# A minibinder against a Prymnesiophyceae prolyl 4-hydroxylase domain protein

A phenylalanine on one of the target's strands marked the site, offering its ring to a helix of the 63-residue binder and its backbone to a binder strand. The target was a prolyl 4-hydroxylase alpha subunit Fe(2+) 2OG dioxygenase domain-containing protein from Prymnesiophyceae. All structures and outcomes came from computation, not experiment.

Target sequence: FGPATRTLFRELRSARFVRFLEDLSGVSGLFPDPAYQGSGVHITSDGGYLNVHADFNARHLQPVMHRRVNMFIYLTPGWQEEYGGHLELWNRRMDKCEQRILPSYGRFVVFRSDSFSYHGHPLPMRLPPNVMRRSIAFYYYTKTRPRRECLDAKCKLHSTLFQ

Starting binder: MLEKIIEFILEFIFLILAFFKSKPIKKNKIYEFEKGDEVVGILITEDDDDDGNLWAIFDKKKL

The predicted pose of the binder on its target:
Amino acid sequence: FGPATRTLFRELRSARFVRFLEDLSGVSGLFPDPAYQGSGVHITSDGGYLNVHADFNARHLQPVMHRRVNMFIYLTPGWQEEYGGHLELWNRRMDKCEQRILPSYGRFVVFRSDSFSYHGHPLPMRLPPNVMRRSIAFYYYTKTRPRRECLDAKCKLHSTLFQ
Amino acid sequence: MLEKIIEFILEFIFLILAFFKSKPIKKNKIYEFEKGDEVVGILITEDDDDDGNLWAIFDKKKL
């Protein structure tokens, strides 16, 4: 990656940006992924999809970190509605899709992630030849999570719900 | 060019951070961000009811 991309990754990890995310989300004590676990560039080809799911901690890390804020940045020029790939944000009961967000070039989305924050891009994409869904993902964590968002009494289990 | 859109996103982030340095972020609002005389990007903030996800969409303005 070029110098602008390296600068962007540095800024997205900066204290001032993290404080902005805390103010935006209402979540205190955010910190960026220290090991870039899952953060970085993602590329998905024609027919690709990701079922609706919820993620809330990175149990393979020590100590356990609770994923609280997701940020996605979309980088494919000329993205058209008919290509699909919409980010879907679903309500807690999984009975209403609250947002369908086209991954338009240069758009970025921030949303709060918890045990009941269901998201994905579940419909298989239909892309022209040599077009790929390109994105940057950044994840932000806290050391604790409100108890009502926990799946177990110790609030330590990672949970993923796929359709 | 990938680096060009990344430079724009960086500039947009800097505009956002400067604007909210001394101002609260209100939910269910549309914020427009300018460079010179032109709107270069928008921020749409959403907050569902008690059960919904907070989200924000940052969109560049078509140039």

The binder's first helix lay across target Ala4, Leu8, Phe17, Phe20 and Phe108, while its third strand paired with target Phe108, Val110 and Arg112. Each variant was built on and compared with the template, the best design up to then. Replacements always refer to the binder.

## 1. E3L+I13R

E3L+I13R was predicted to render the binder far less potent. The variant could not be placed reliably on the target. Binder Glu3 had hydrogen-bonded to target Gly2, Ala4 and Thr5 at the start of a helix, which leucine's side chain cannot do. Binder Ile13 had rested on target Phe17 and Phe108, probably a poor place to bury a charge.

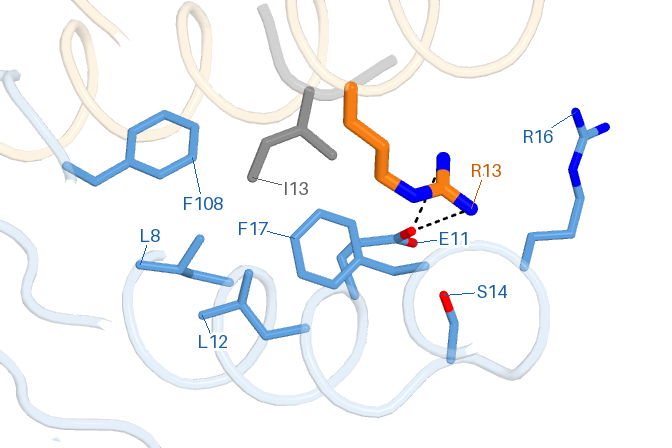
I13R near target Phe17 and Phe108, with the old side chain gray, the new one orange and target residues blue. Each close-up shows one of several predicted models, with close polar atoms joined by dashes; some don't hold up in repeat predictions, and the text doesn't count them.

## 2. I13E+I57L+F58Y

The calculations suggested that I13E+I57L+F58Y might leave the binder far less potent than the template. Again no dependable binding arrangement emerged. Besides charging position 13, the variant altered binder Ile57, beside target Ile101 and Arg107, and added a hydroxyl to binder Phe58, which had nestled among target Phe20, Phe108 and Val110. Polar groups in these oily surroundings were a plausible cause.

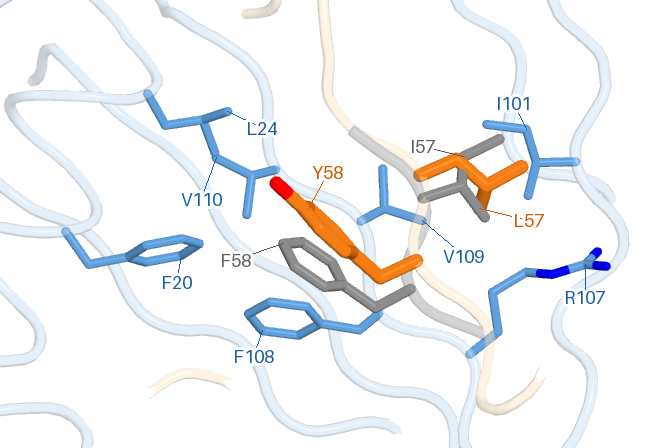
F58Y and I57L beside target Phe20, Ile101, Arg107, Phe108 and Val110.

## 3. E38L+W55Y

For E38L+W55Y, the model expected binding to rise, and this variant became the template. On the third strand, binder Tyr55 kept tryptophan's contacts with target Leu89, Gln99 and Phe111, left target Glu98, and added a hydrogen bond to Gln99. A ring with a polar tip seemed suited to this mixed surface. Binder position 38 made no lasting target contact before or after, though an indirect contribution remained possible.

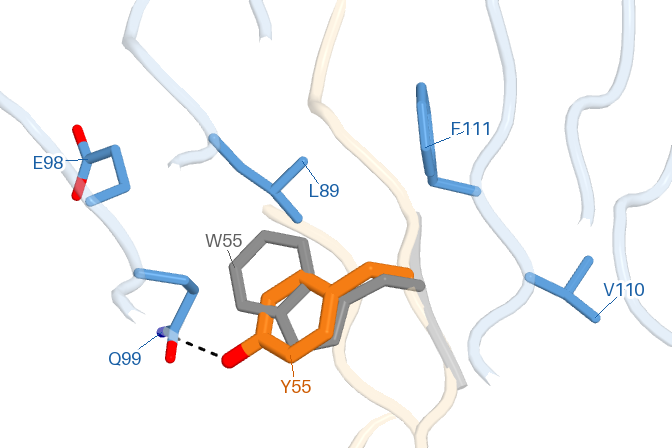
W55Y among target Leu89, Glu98, Gln99 and Phe111.

## 4. E3D+Y55S

With E3D+Y55S, the binder's affinity was predicted to fall sharply. The shorter binder Asp3 touched target Ala4 but made none of glutamate's hydrogen bonds. Binder Ser55 formed a backbone bond with target Val110 but gave up the ring's contacts with target Leu89, Gln99 and Phe111. Both side chains appeared too short to reach their former partners.

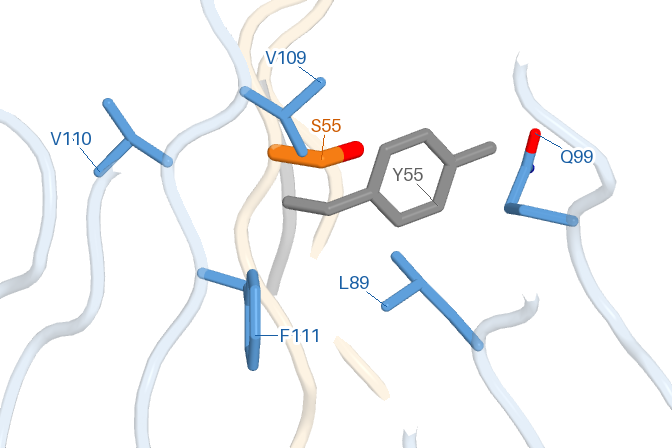
Y55S beside target Leu89, Gln99, Val110 and Phe111.

## 5. I5Q+I9E+K21E

I5Q+I9E+K21E rendered the binder more potent in the model, and all three replacements were carried forward. Binder Lys21 had lacked a steady partner, whereas Glu21 formed a salt bridge with target Arg16. Binder Gln5 kept target Tyr105 but left Leu75 and Pro77, and binder Glu9 kept target Ile73 and Gly106 but left Leu8. Binder Lys60 also gained a hydrogen bond to the target Gly106 backbone. The salt bridge was an attractive explanation, but it was never tested alone.

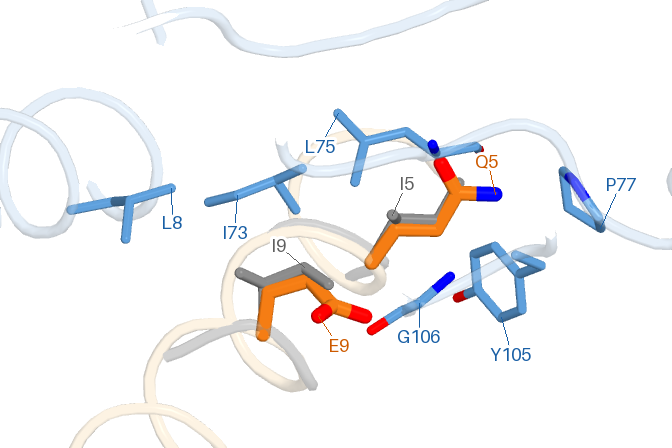
I9E and I5Q near target Leu8, Ile73, Leu75, Pro77, Tyr105 and Gly106.

## 6. E7D+I57L

By prediction, E7D+I57L might leave the binder about as potent as the template, which was retained. Binder Asp7 only grazed target Ala4, where glutamate had packed, and binder Leu57 kept target Arg107 but lost Ile101. These contacts seemed to matter little, which pointed to I13E or F58Y as the likelier problem in variant 2.

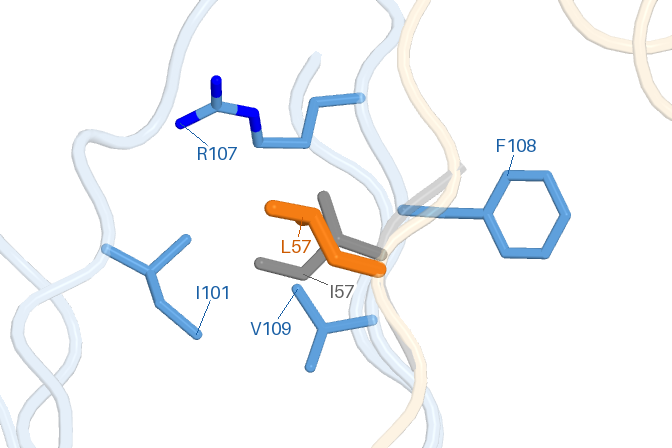
I57L beside target Ile101 and Arg107.

## 7. E3K+L10E

For E3K+L10E, the model expected binding to fall steeply. It found no trustworthy placement for the binder. Lysine reversed the charge at binder position 3, where glutamate had bonded to the start of the target helix. Binder Leu10 had lain against target Thr7, Leu8 and Glu11, so glutamate there may have both spoiled hydrophobic packing and repelled Glu11.

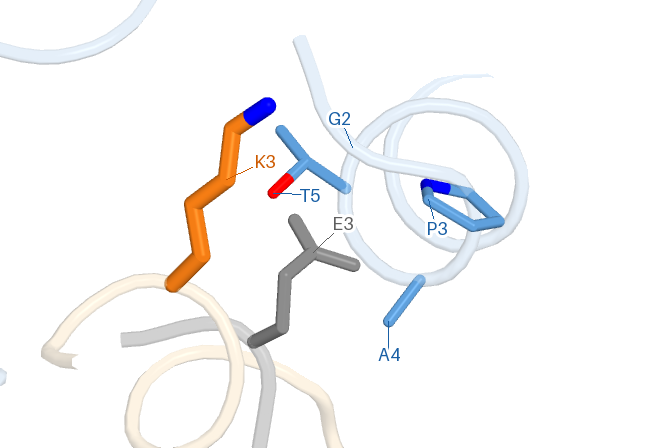
E3K, laid onto the earlier design's pose, beside target Gly2, Pro3, Ala4 and Thr5.

## 8. L2V+D50W+A56Y

If the binder carried L2V+D50W+A56Y, its predicted affinity dropped substantially. Binder Val2 met target Arg134 in place of a faint contact with Leu75, and binder position 50 remained marginal. Binder Tyr56 kept alanine's backbone bond to target Val110 and added contacts around target Leu24 and Ser25, but binder Leu54 lost target Ser25. The large ring may have crowded the paired strands.

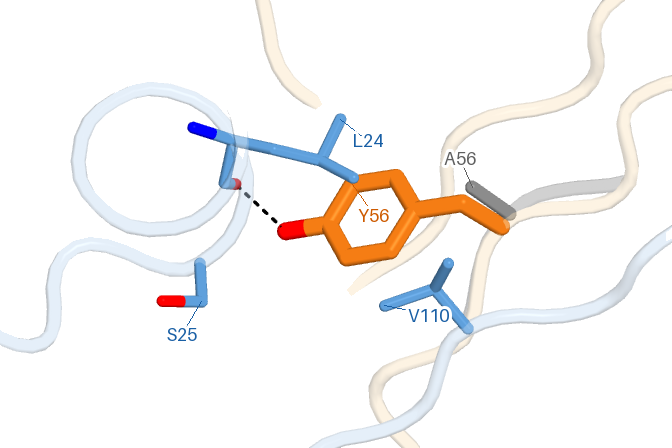
A56Y against target Leu24, Ser25 and Val110.

## 9. F12W+D50E+N53D

F12W+D50E+N53D made the binder far less potent by computation. Binder Trp12 rested on target Phe108 as phenylalanine had. In the binder's loop, Glu50 lost a faint contact with target Arg148, and Asp53, like asparagine, only brushed the region around target Arg112. The contacts did not explain so large a decline.

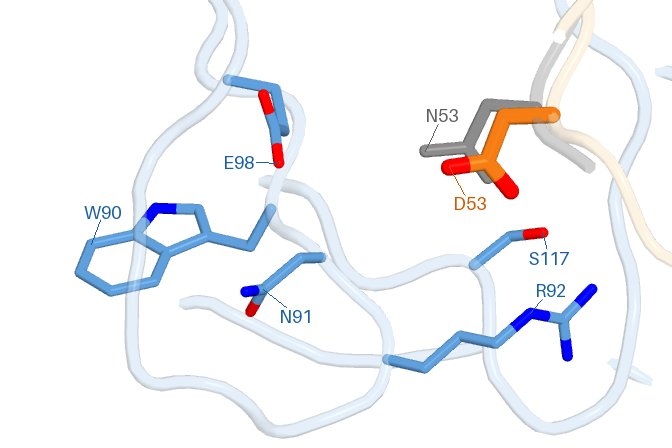
N53D near target Trp90, Asn91, Arg92, Glu98 and Ser117.

## 10. I6F+F20W+K27F

The model indicated that I6F+F20W+K27F might render the binder much less potent than the template. Binder Phe6 added target Leu75 to isoleucine's contacts, and binder Trp20 reached beyond target Phe20 to Asp23 and Leu24, hydrogen-bonding to Asp23. However, binder Ile25 lost those same target residues, and binder Phe27 lost lysine's contact with target Leu24. The tryptophan may have displaced a loop that already covered this patch.

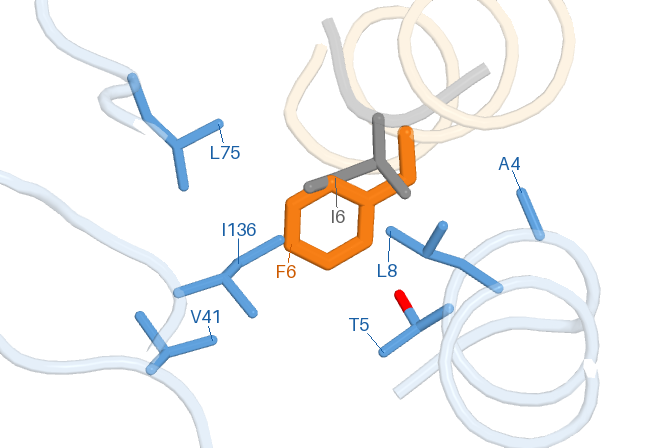
I6F among target Ala4, Thr5, Leu8, Leu75 and Ile136.

## 11. L17V+L54Q

For L17V+L54Q, binding was expected to fall markedly. Binder Val17 still met target Arg16, Phe17 and Phe20, and binder Gln54 kept leucine's contacts with target Ser25 and Arg112. Nearby, though, target Arg112 lost its salt bridge with binder Glu46 and its hydrogen bond with binder Gly52, and the bond from binder Lys60 to target Gly106 vanished. A polar residue at 54 may have unsettled this region, although valine may also have filled its space less well.

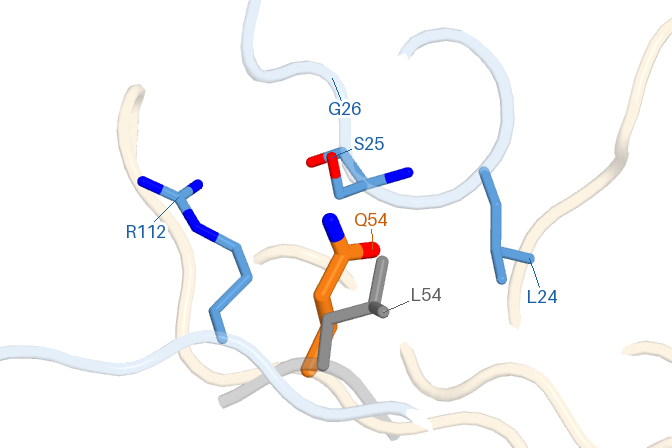
L54Q beside target Leu24, Ser25 and Arg112.

## 12. F14M+L54K

With F14M+L54K in the binder, affinity was predicted to fall. Binder Met14 touched target Glu11 as phenylalanine had. Binder Lys54 kept the backbone pairing but left target Ser25 and set a positive charge beside target Arg112. The bonds from binder Glu46, Gly52 and Lys60 disappeared again, supporting the inference that position 54 preferred a hydrophobic side chain.

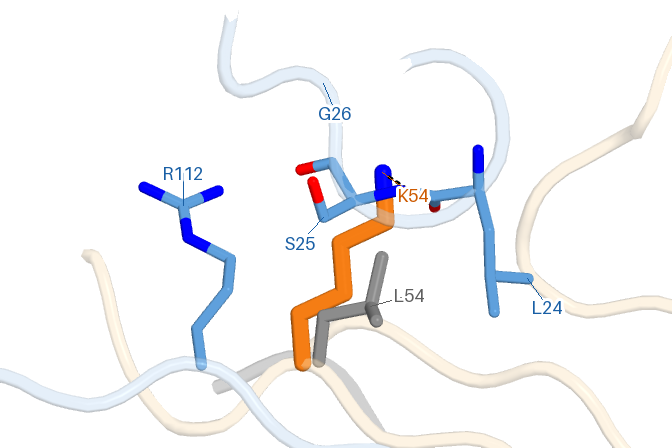
L54K beside target Leu24, Ser25 and Arg112.

## 13. L54F+K60G

L54F+K60G left the binder neither clearly more nor less potent in the prediction, and was not adopted. Binder Phe54 preserved leucine's contacts and extended to target Leu24 and Phe111. Binder Gly60 bonded to target Gly106 backbone to backbone, replacing the lysine's hydrogen bond. Position 54 apparently had room for a ring, though the extra contacts brought no net gain.

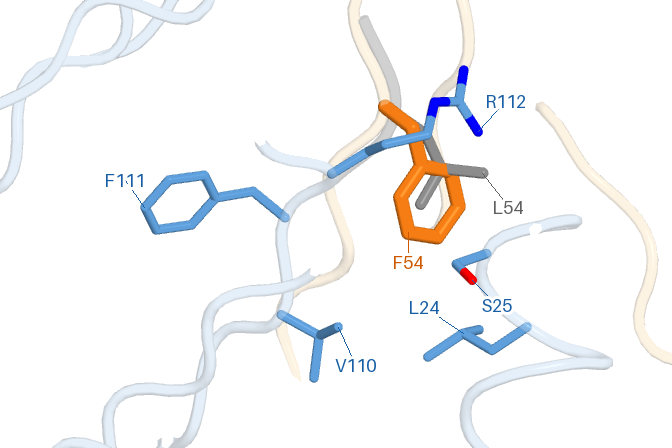
L54F among target Leu24, Ser25, Phe111 and Arg112.

## 14. E3K+L54F

The calculations implied that E3K+L54F might leave the binder roughly as potent as the template, which stayed in place. Binder Lys3 lost glutamate's hydrogen bonds and barely reached target Ala4, while binder Phe54 spread onto target Leu24, Val110 and Phe111. Unless the ring offset a real loss, Glu3 was dispensable, making L10E the stronger suspect in variant 7.

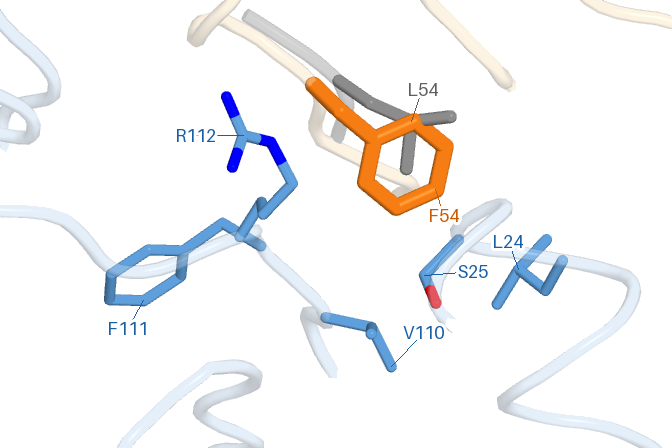
L54F against target Leu24, Ser25, Val110, Phe111 and Arg112.

## 15. F12H+K60A

For F12H+K60A, the model expected binding to rise, and the pair entered the template. Binder His12 kept a ring against target Phe108 and added a hydrogen bond to the target Gly106 backbone, which phenylalanine's ring could not make. Binder Ala60 paired with the same glycine through its own backbone. Gly60 had done so without a net gain, hinting that histidine contributed, but neither replacement was isolated.

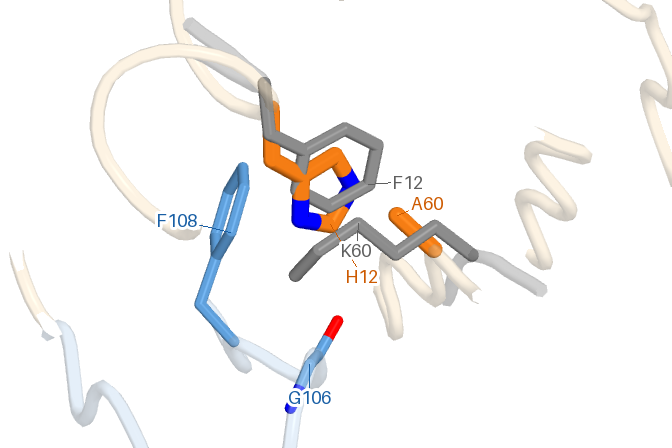
F12H and K60A beside target Gly106 and Phe108.

## 16. Y55T+F58W+A60Y

When the binder carried Y55T+F58W+A60Y, its computed affinity fell heavily. Binder Thr55 lost tyrosine's contact with target Phe111 and its hydrogen bond to target Gln99. Binder Trp58 stayed on target Phe20, Phe108 and Val110 but left Leu24, and binder Tyr60 touched target Gly106 without alanine's backbone bond. The binder helix also withdrew from target Leu75, suggesting that the resized strand residues had shifted the fit.

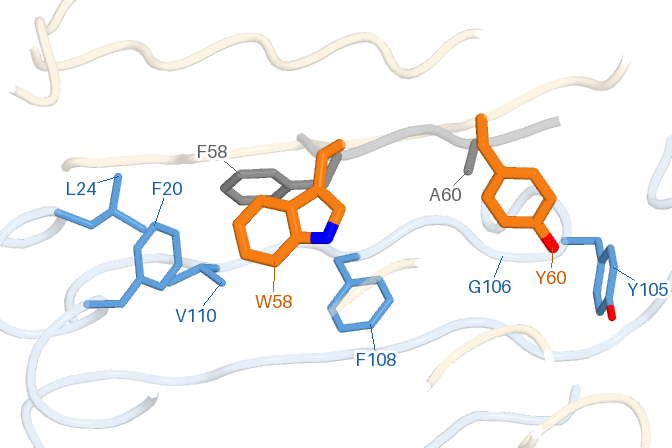
F58W and A60Y near target Phe20, Leu24, Gly106, Phe108 and Val110.

## 17. Q5I+E9I+K27F

Q5I+E9I+K27F was predicted to render the binder far less potent. Binder Ile5 met the same target residues as Gln5 had in this template: Leu75, Pro77 and Tyr105. Binder Ile9 gained hydrophobic contacts but lacked the hydrogen bonds that Glu9 by now made to the backbone of target Gly106 and Arg107. Those bonds may have outweighed extra packing. K27F, which weakened the contact with target Leu24 and also featured in variant 10, could have shared the blame.

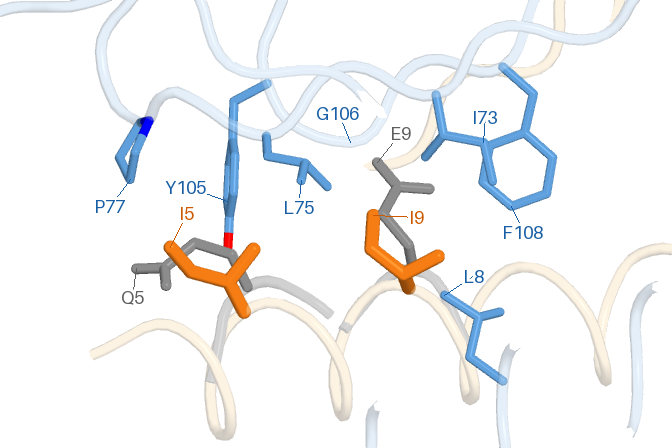
E9I and Q5I near target Leu8, Ile73, Leu75, Tyr105, Gly106 and Phe108.

## The final design and the target's preferences

The best design was variant 15, carrying I5Q+I9E+F12H+K21E+E38L+W55Y+K60A. It was predicted to bind far better than the starting binder, with a confidently modelled interface.

Final binder: MLEKQIEFELEHIFLILAFFESKPIKKNKIYEFEKGDLVVGILITEDDDDDGNLYAIFDAKKL

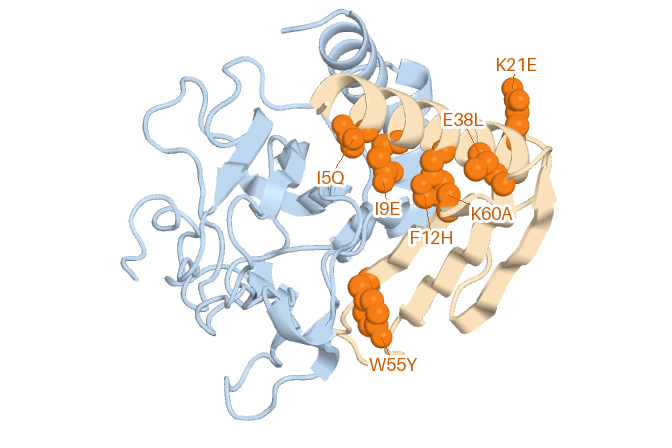
The final complex, with the target pale blue, the binder pale orange and side chains that differ from the start as orange spheres.

Replacements always came in groups, so preferences at single positions remained inferences. The predictions favored a hydrophobic center, with binder Ile6 and Leu10 on target Leu8, and binder Ile13, Leu17 and Phe58 against the cluster of target Phe17, Phe20 and Phe108. Along the paired strand they favored leucine or phenylalanine at binder position 54, a small residue at 56, and tyrosine at 55 to cover target Phe111 and bond to target Gln99.

Around that center they favored polar side chains with specific partners: binder Glu9 and His12 for the target backbone at Gly106, and binder Glu21 and Glu46 for target Arg16 and Arg112. Binder positions 3, 7 and 57 appeared more forgiving.

The predictions disfavored variants with a charge at binder position 10 or 13, a polar side chain at 54, a short one at 55, phenylalanine at 27, or added bulk at 20, 56, 58 or 60. Additional contacts were no guarantee of better modelled binding, particularly when neighboring residues lost theirs.